The binder, an antibody Fv, covers a patch of helices and loops on phosphohistidine phosphatase from Nitrosocosmicus. The helices present acidic side chains beside a few nonpolar ones, while a neighbouring loop is rich in arginine and lysine.

Target sequence: MRVNGAENIHKVLLILRHAKSSWKDKKVDDHDRPLNKRGRREAIKMGEHLKKMNILPDTIITSSALRAIETTKYLCRYSGYNNLVEVNFSLHRGGVEAYINALDTVSNDKQKLLIIGHNPDLEELASILINRKIRIPTCTIVQLKLSIENWRSIDLHCNFRSELVDIWRPKKIE

Starting design: VH: QVQLVQSGAEVKKPGASVKVSCKAFGYTSTRYSMHWVRQAPGQGLEWVGWIYFEVGVTRYAQKFQGRVTMTRDTSISTAYMELSRLRSDDTAVYYCARGYLTDDYGRDSWGQGTMVTVSS VL: DIQMTQSPSSVSASVGDRVTIACQASQYIEDALNWYQQRPGKAPQLLIYKASTLQSGVPSRFSGSGSGTDFTLTINSLQPEDFATYYCQQDFILPYTFGGGTKLEIK

Structure prediction before any mutation:
């Protein structure tokens, strides 16, 4: 017999800061800066980690910056993710509000969302949601549990509970 | 160099409200937090709350929840703290101090303080 | 709320002495601890952030150490201008609470 198993209604938000980029070609615009060799290795490692932990998202939103796009491509290939990836131009330099606006557009049938973007916006977003400082080095995934029924309920004033569940750093996983 | 300049001293009666301003000079960025800290005469420092200047998000210490309101006007780089239903134990110097939401730099710039005296 | 316990509450010392001030957090705060100096009648000034990093312009006789819950401010070769009250503050979890302060008297 199932005990009343209606857990608190919640969504899972996975936040990933893009992997390390190359600074070798100073003539390339910031938006178009690619991953370096370490960044590619770490993105692969994190993709494999998502598969190992059985924590694949239902949908992915990524910044349009090349370093975020490349992080997403390696992550998807090595995690086995094969669903929609939405590219959002506002996540490159759009501030914390751009991330909230992107989350507002997510269909409520999606329970687990991965959003890939940039600091300081990602650190600011996570810190506001959980009311504490959090550092997000490159290629780090932060898992949050949001006590909301609808993605549109997310806002910066946080009339809902947010919980830090885990942090996965490429240097700390095997 | 960032400089924070606060409004002048205030004398208030119990039950009144006070609004202290803090104007930032020398910077154009709005990606900072403005903290409010008070110090009663002869006492230590007490964190009141902060406002993240870029988006206006606020957080307050529990004891001030319901009595304090922090706002900002980005066009003039000014933060405000309003404290209502004043009582004598609200007598203190109120400081603004700049910080950053995610960086570990502490409160690297402080205003000169605003003395608020609450007496009959 | 995280409670910050500073000790001692006051200390008298001579110029040239080494002074150590302790700060203990009621729960784990990583290295999110700042030290401030407040001279009489003045606003606080940041000395040390992230437990051990000296703010620009602060003399090297000041140092900070610790992580987790136990932190220390050390002043080597105390100078007359170091007469002040010192506060620790955690900035890990809101509200960003202060220690009770340590008054340093030069004698």
């Amino acid at each position: 017999m199932r005990v009343n198993g209606a857990e608190n209604i919640h969504k899972v938000l996975l936040i990933l800061r893009h992997a390390k980029s190359s600074w070798k070609d100073k003539k390339v615009d910031d938006h178009d800066r690619p991953l370096n060799k370490r960044g590619r290795r770490e993105a692969i490692k994190m993709g494999e980690h998502l598969k190992k932990m059985n924590i694949l998202p239902d949908t992915i939103i990524t910044s349009s910056a090349l370093r975020a796009i490349e992080t997403t491509k390696y992550l998807c290939r090595y995690s086995g993710y094969n669903n929609l990836v939405e590219v959002n131009f506002s996540l490159h330099r759009g501030g914390v509000e751009a991330y909230i606006n992107a989350l507002d557009t997510v269909s409520n049938d999606k329970q687990k969302l991965l959003i890939i973007g940039h600091n300081p916006d990602l650190e600011e977003l996570a810190s506001i949601l959980i009311n504490r400082k959090i550092r997000i080095p490159t290629c780090t995934i932060v898992q949050l549990k949001l006590s909301i029924e609808n993605w549109r309920s997310i806002d910066l004033h946080c009339n809902f509970r947010s919980e830090l569940v885990d942090i996965w750093r490429p240097k700390k996983i095997e | 160099q960032v400089q924070l300049v606060q409004s002048g001293a205030e004398v208030k009666k119990p039950g009144a409200s006070v609004k202290v301003s803090c104007k930032a000079f020398g910077y154009t960025s709005t990606r900072y937090s403005m903290h409010w800290v008070r110090q009663a005469p002869g006492q230590g420092l007490e964190w009141v709350g902060w406002i993240y200047f870029e988006v206006g998000v606020t957080r307050y210490a529990q004891k001030f929840q319901g009595r304090v309101t922090m706002t900002r006007d980005t066009s003039i780089s000014t933060a405000y703290m309003e404290l209502s239903r004043l009582r004598s134990d609200d007598t203190a110097v109120y400081y603004c101090a700049r910080g950053y939401l995610t960086d570990d730099y502490g409160r690297d710039s402080w205003g000169q303080g605003t003395m608020v005296t609450v007496s009959s | 709320d995280i409670q910050m316990t500073q000790s001692p509450s006051s200390v008298s010392a001579s110029v040239g002495d080494r002074v150590t001030i302790a700060c203990q957090a009621s729960q784990y705060i990583e290295d999110a601890l700042n030290w401030y100096q407040q001279r009489p009648g003045k606003a606080p000034q940041l000395l040390i952030y992230k437990a051990s990093t000296l703010q620009s312009g602060v003399p090297s006789r000041f140092s900070g150490s610790g992580s987790g819950t136990d932190f220390t401010l050390t002043i080597n070769s105390l100078q007359p201008e170091d007469f002040a009250t010192y506060y620790c503050q955690q900035d890990f979890i809101l509200p960003y609470t202060f220690g009770g302060g340590t008054k340093l008297e030069i004698k």

All structures and binding effects described here are computed, and none has been checked by experiment. Binder residues carry the prefix H: or L: for the heavy or light chain, and target residues have no prefix. Numbering is sequential along each chain and follows no antibody scheme. Each step makes a mutation in the incumbent, the best design so far, and is judged against it.

Step 1. H:Leu101, in CDR-H3, rests against Glu124 and Ile128. What happens with lysine in place of H:Leu101?

Result: The modelled interaction gets weaker, and leucine stays. Lysine finds no lasting partner, and L:Asp91 stops packing against Lys133. Despite the nearby glutamate, this spot seems to reward nonpolar contact more than positive charge.

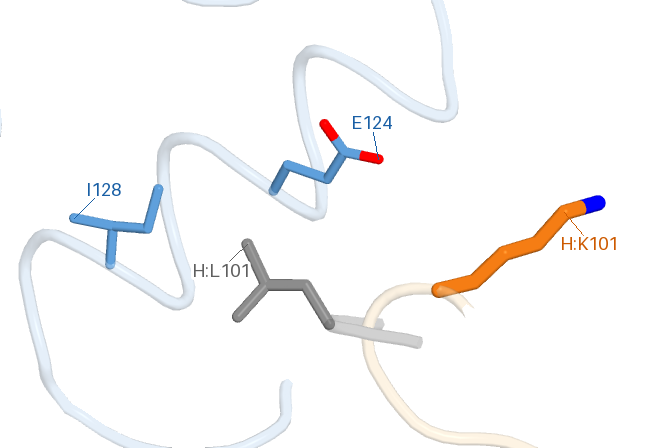
Lysine (orange) in place of H:Leu101 (gray), with target residues Glu124 and Ile128 (blue). Only one of the repeated predictions is pictured each time, with dashes for its possible hydrogen bonds; the text counts only contacts that most of the models share.

Step 2. H:Arg31, in CDR-H1, forms salt bridges with Asp121 and Glu124. How does histidine in place of H:Arg31 fare?

Result: It is predicted to impair binding severely and is dropped. The variant cannot be placed reliably on the target. Histidine is shorter and mostly uncharged, so it probably cannot bridge the acidic pair.

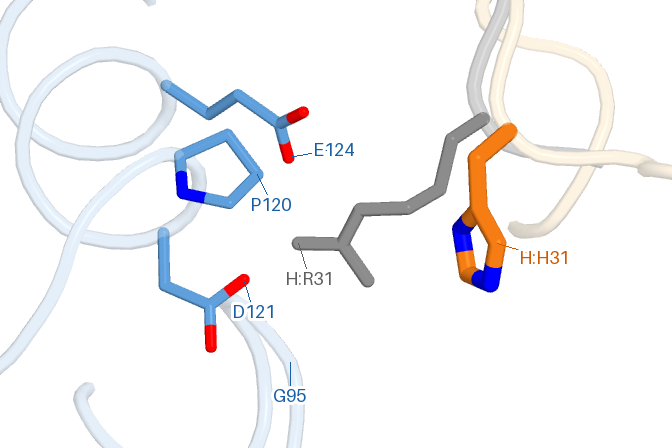
Histidine in place of H:Arg31, overlaid on the incumbent's pose, with Asp121 and Glu124.

Step 3. H:Val55, in CDR-H2, lies against Glu97 and Leu156. What follows from threonine in place of H:Val55?

Result: The modelled interaction gets much weaker, so valine remains. No dependable bound arrangement emerges. Threonine has nearly the shape of valine but trades a methyl for a hydroxyl, which suggests that nonpolar character matters here.

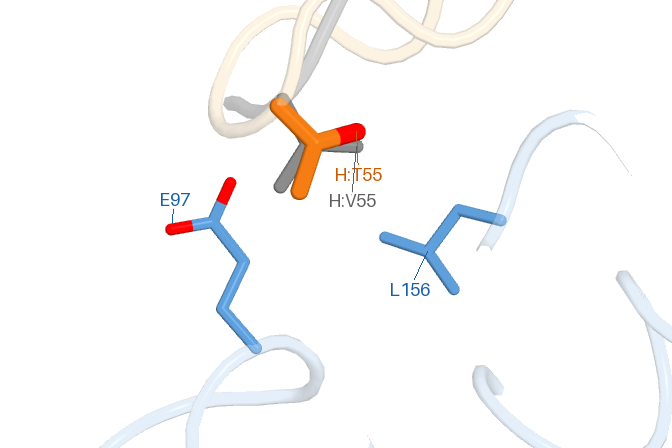
Threonine in place of H:Val55, beside Glu97 and Leu156.

Step 4. H-bonded backbone to backbone with Asn131, L:Leu94 of CDR-L3 also packs against that residue. What does phenylalanine in place of L:Leu94 do?

Result: This mutation is predicted to impair binding greatly and is not kept. The binder's position becomes uncertain. A rigid aromatic ring may be too bulky to let the backbones meet.

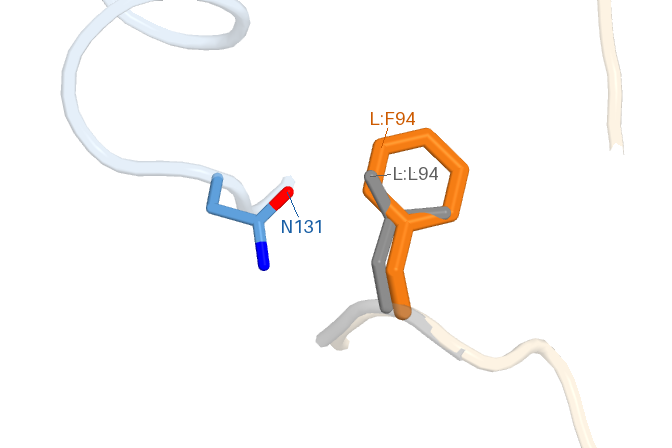
Phenylalanine in place of L:Leu94, next to Asn131.

Step 5. H:Arg31 pairs with the carboxylates of Asp121 and Glu124. What is the effect of asparagine in place of H:Arg31?

Result: Arginine stays, because the modelled interaction gets far weaker. The complex is too uncertain for new contacts to be read. Asparagine can donate hydrogen bonds, but like histidine it lacks the reach and steady positive charge that this site appears to need.

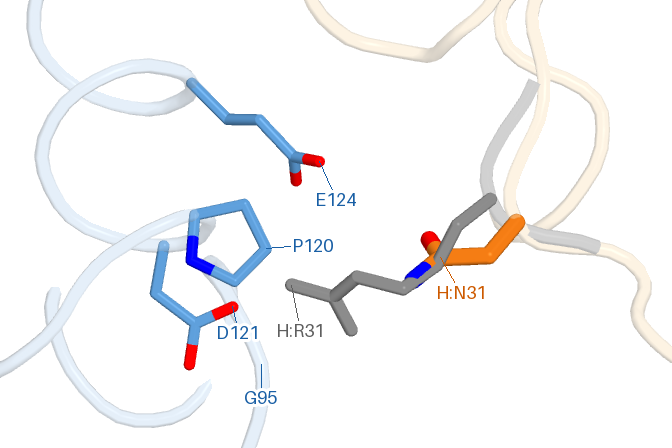
Asparagine in place of H:Arg31, overlaid on the incumbent's pose, with Asp121 and Glu124.

Step 6. H:Leu101 meets a target helix at Glu124 and Ile128. How does the design respond to tryptophan in place of H:Leu101?

Result: Tryptophan is predicted to impair binding sharply, and the incumbent stands. The model settles on no trustworthy placement. The large indole probably does not fit the space leucine occupies, so hydrophobicity alone seems insufficient.

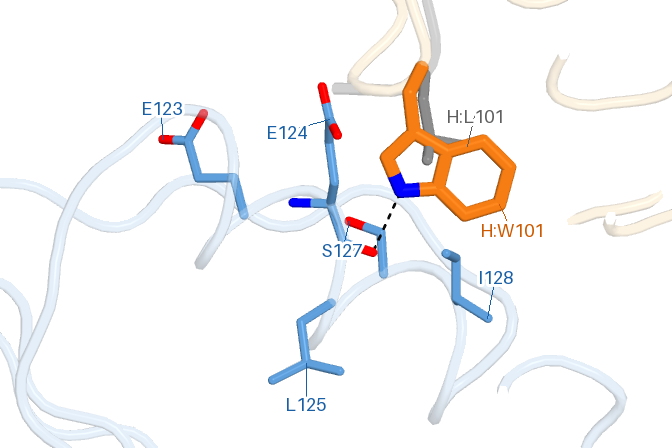
Tryptophan in place of H:Leu101, with target residues including Glu124, Ser127 and Ile128.

Step 7. L:Tyr96, in CDR-L3, only grazes Lys133. What comes of valine in place of L:Tyr96?

Result: The modelled interaction gets stronger, and this variant becomes the incumbent. Valine itself makes no persistent target contact, but H:Leu101 now also lies against Ser127. Meanwhile Lys133 loses its salt bridge with H:Asp104, its packing with L:Asp91 and its backbone hydrogen bond with L:Phe92. These changes do not readily explain the gain, though a smaller side chain may let the neighbouring loops settle differently.

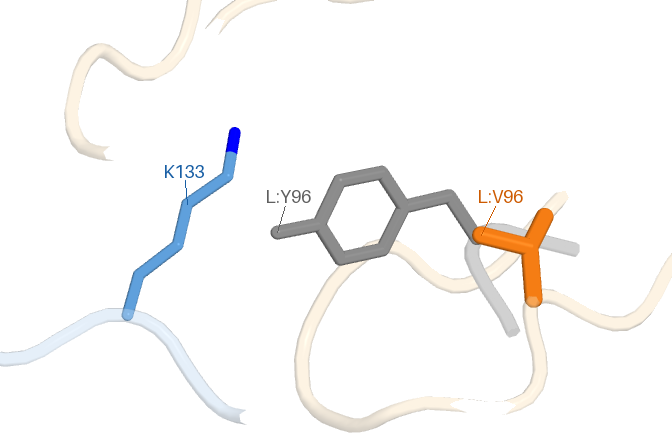
Valine in place of L:Tyr96, with Lys133.

Step 8. H:Leu101 now touches Glu124, Ser127 and Ile128. What happens with phenylalanine in place of H:Leu101?

Result: A much weaker modelled interaction rules it out. No reliable picture of the complex is obtained. Taken with tryptophan, this suggests that the helix surface accommodates a branched aliphatic side chain better than a flat ring.

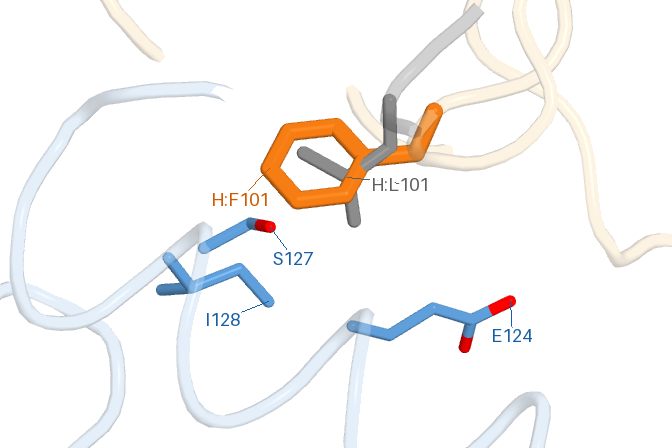
Phenylalanine in place of H:Leu101, beside Glu124, Ser127 and Ile128.

Step 9. H:Val55 sits against Glu97 and Leu156. How does leucine in place of H:Val55 compare?

Result: Leucine is predicted to improve binding and joins L:Val96 in the incumbent. It leaves valine's partners and packs against the target's Val96. Elsewhere, H:Arg59 gains contact with Cys158, and H:Arg31 loses its salt bridge to Asp121. The likely advantage is longer reach toward a hydrophobic neighbour, without the polarity that threonine brings.

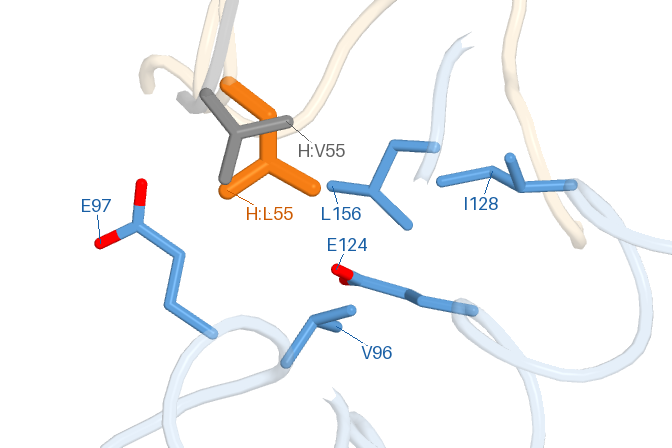
Leucine in place of H:Val55, with target residues including Val96, Glu97 and Leu156.

Step 10. H:Leu101 still contacts Glu124, Ser127 and Ile128. What does aspartate in place of H:Leu101 do?

Result: The modelled interaction gets far weaker, and leucine is retained. How the variant would sit on the target is unclear. Aspartate removes nonpolar surface and would put a negative charge near Glu124, which may be why it costs more than lysine does.

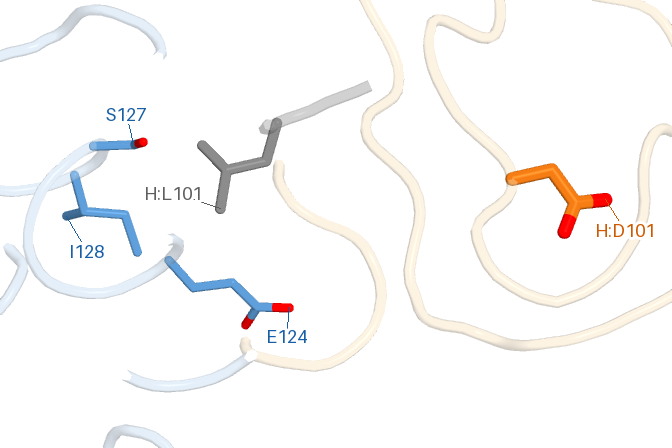
Aspartate in place of H:Leu101, overlaid on the incumbent's pose, with Glu124, Ser127 and Ile128.

Step 11. L:Leu94 holds Asn131 through packing and a hydrogen bond between backbones. What follows from isoleucine in place of L:Leu94?

Result: Predicted binding is essentially unchanged, so the incumbent keeps leucine. Isoleucine preserves both the hydrogen bond and the packing. The position seems to tolerate different branching in an aliphatic side chain of the same size, in contrast to phenylalanine's ring.

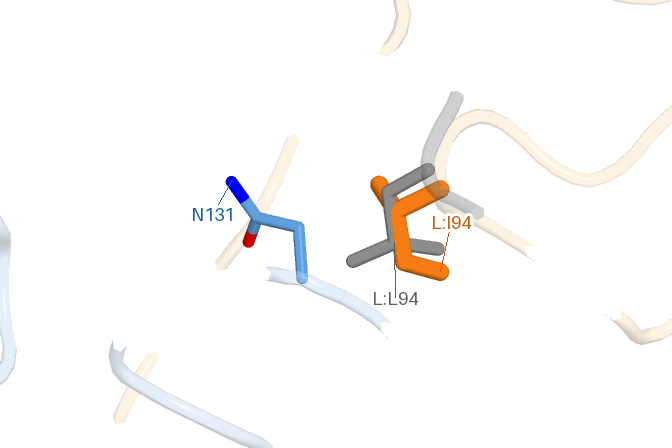
Isoleucine in place of L:Leu94, next to Asn131.

Step 12. H:Arg59, in CDR-H2, hydrogen-bonds to Asn131 and to the backbones of Ile128 and Leu156, and it touches Cys158. What is the effect of glycine in place of H:Arg59?

Result: Glycine is predicted to impair binding heavily and is discarded. The model gives no well-defined complex. Removing the side chain probably cuts a link between separate stretches of the target, and it may also loosen the binder's own backbone.

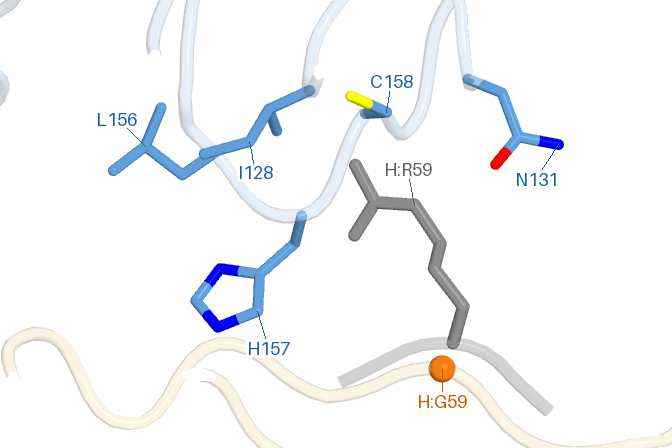
Glycine in place of H:Arg59, with target residues including Ile128, Asn131, Leu156 and Cys158.

Step 13. H:Thr102, in CDR-H3, leans on Glu123 and Glu124. How does serine in place of H:Thr102 fare?

Result: With serine the modelled interaction gets stronger, and the mutation is carried forward. Serine hydrogen-bonds to Glu123, H:Arg31 regains its salt bridge with Asp121, and H:Val57 exchanges contact with Ile128 for His157. On the other side, H:Tyr52 no longer packs against Glu124, H:Arg59 leaves Cys158, and L:Lys50 comes near the similarly charged Arg135. Losing the methyl group may free the hydroxyl to face the glutamate.

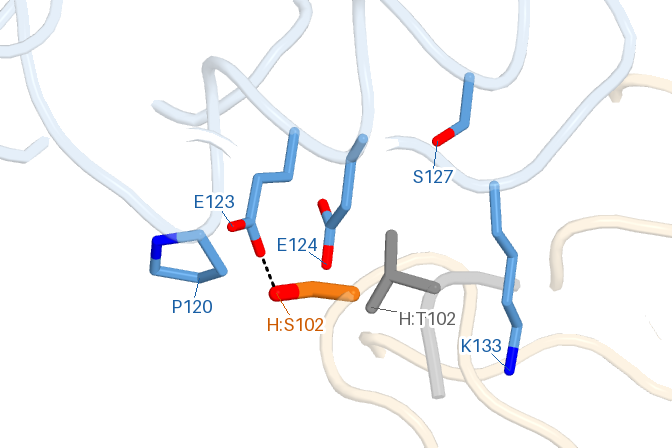
Serine in place of H:Thr102, with target residues including Glu123 and Glu124.

Step 14. H:Ser33, in CDR-H1, has no consistent contact with the target. What comes of alanine in place of H:Ser33?

Result: The modelled interaction is about as strong as before, and serine stays. Alanine also stands clear of the target. Packing appears between H:Tyr52 and Glu124, H:Leu55 and Glu97, and H:Ser102 and Glu123, while the backbone of H:Tyr100 loses a hydrogen bond to Lys133. These shifts may offset one another, and the hydroxyl at this position seems dispensable.

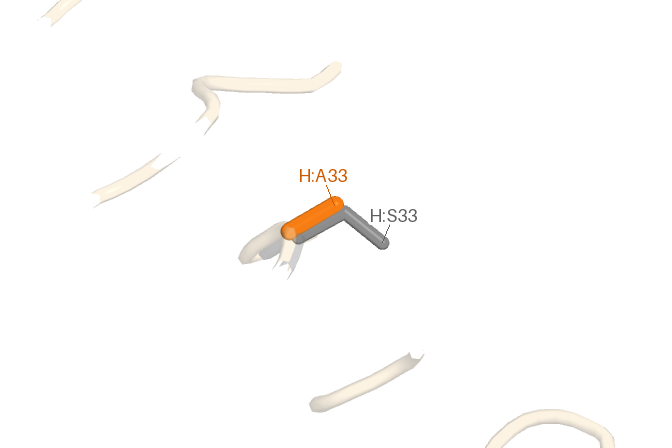
Alanine in place of H:Ser33, with no target residue near enough to be drawn.

Step 15. H:Arg59 hydrogen-bonds to Asn131 and to the main chain at Ile128 and Leu156. What happens with tryptophan in place of H:Arg59?

Result: It is predicted to impair binding by a wide margin, so arginine remains. Tryptophan hydrogen-bonds to Asn131 and packs against it, but the bonds to Ile128 and Leu156 disappear. L:Phe92 also loses its backbone bond with Lys133, and H:Arg107 brings its positive charge close to that lysine. An indole's lone donor probably cannot replace the spread of donors on arginine.

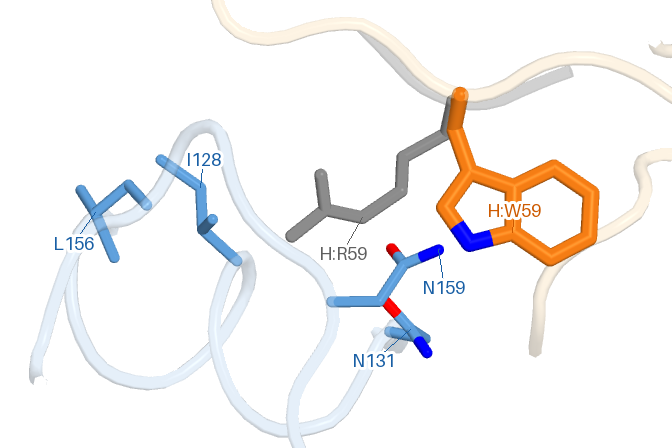
Tryptophan in place of H:Arg59, with Ile128, Asn131, Leu156 and Asn159.

The best design of the series has valine in place of L:Tyr96, leucine in place of H:Val55 and serine in place of H:Thr102. Its interface is modelled with confidence, and it is predicted to bind far better than the starting design.

Final design: VH: QVQLVQSGAEVKKPGASVKVSCKAFGYTSTRYSMHWVRQAPGQGLEWVGWIYFELGVTRYAQKFQGRVTMTRDTSISTAYMELSRLRSDDTAVYYCARGYLSDDYGRDSWGQGTMVTVSS VL: DIQMTQSPSSVSASVGDRVTIACQASQYIEDALNWYQQRPGKAPQLLIYKASTLQSGVPSRFSGSGSGTDFTLTINSLQPEDFATYYCQQDFILPVTFGGGTKLEIK

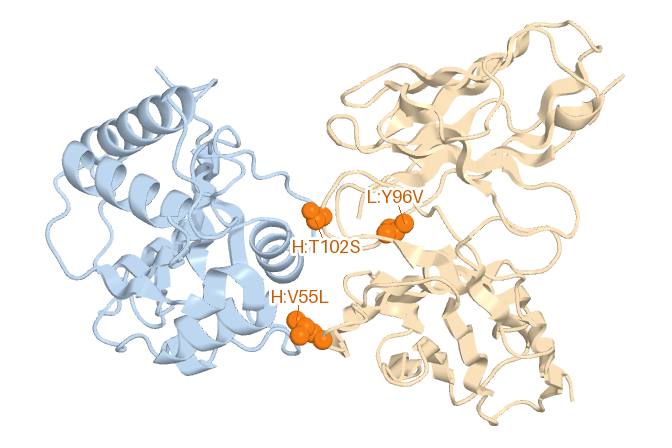
The whole final complex, with the target pale blue, the binder pale orange and the side chains that differ from the start as orange spheres.

Against the target's acidic helical surface, the predictions favor arginine at H:31 to bridge Asp121 and Glu124, and serine at H:102 to hydrogen-bond with Glu123. They also favor arginine at H:59, whose donors reach Asn131 and the backbones of Ile128 and Leu156.

Medium-sized aliphatic side chains suit the packing sites: leucine at H:101 against Glu124 and Ile128, leucine at H:55 against the target's Val96, and leucine or isoleucine at L:94 beside Asn131. Valine is preferred to tyrosine at L:96, apparently for indirect reasons.

Along the basic loop, the final model pairs L:Glu30 with Arg132, L:Asp91 with Lys133 and H:Asp104 with Arg135, although no step tests these acidic residues.

The predictions argue against charged or aromatic residues at H:101, polar threonine at H:55 and a bulky ring at L:94. They likewise disfavor giving up the length and positive charge of arginine at H:31 or H:59.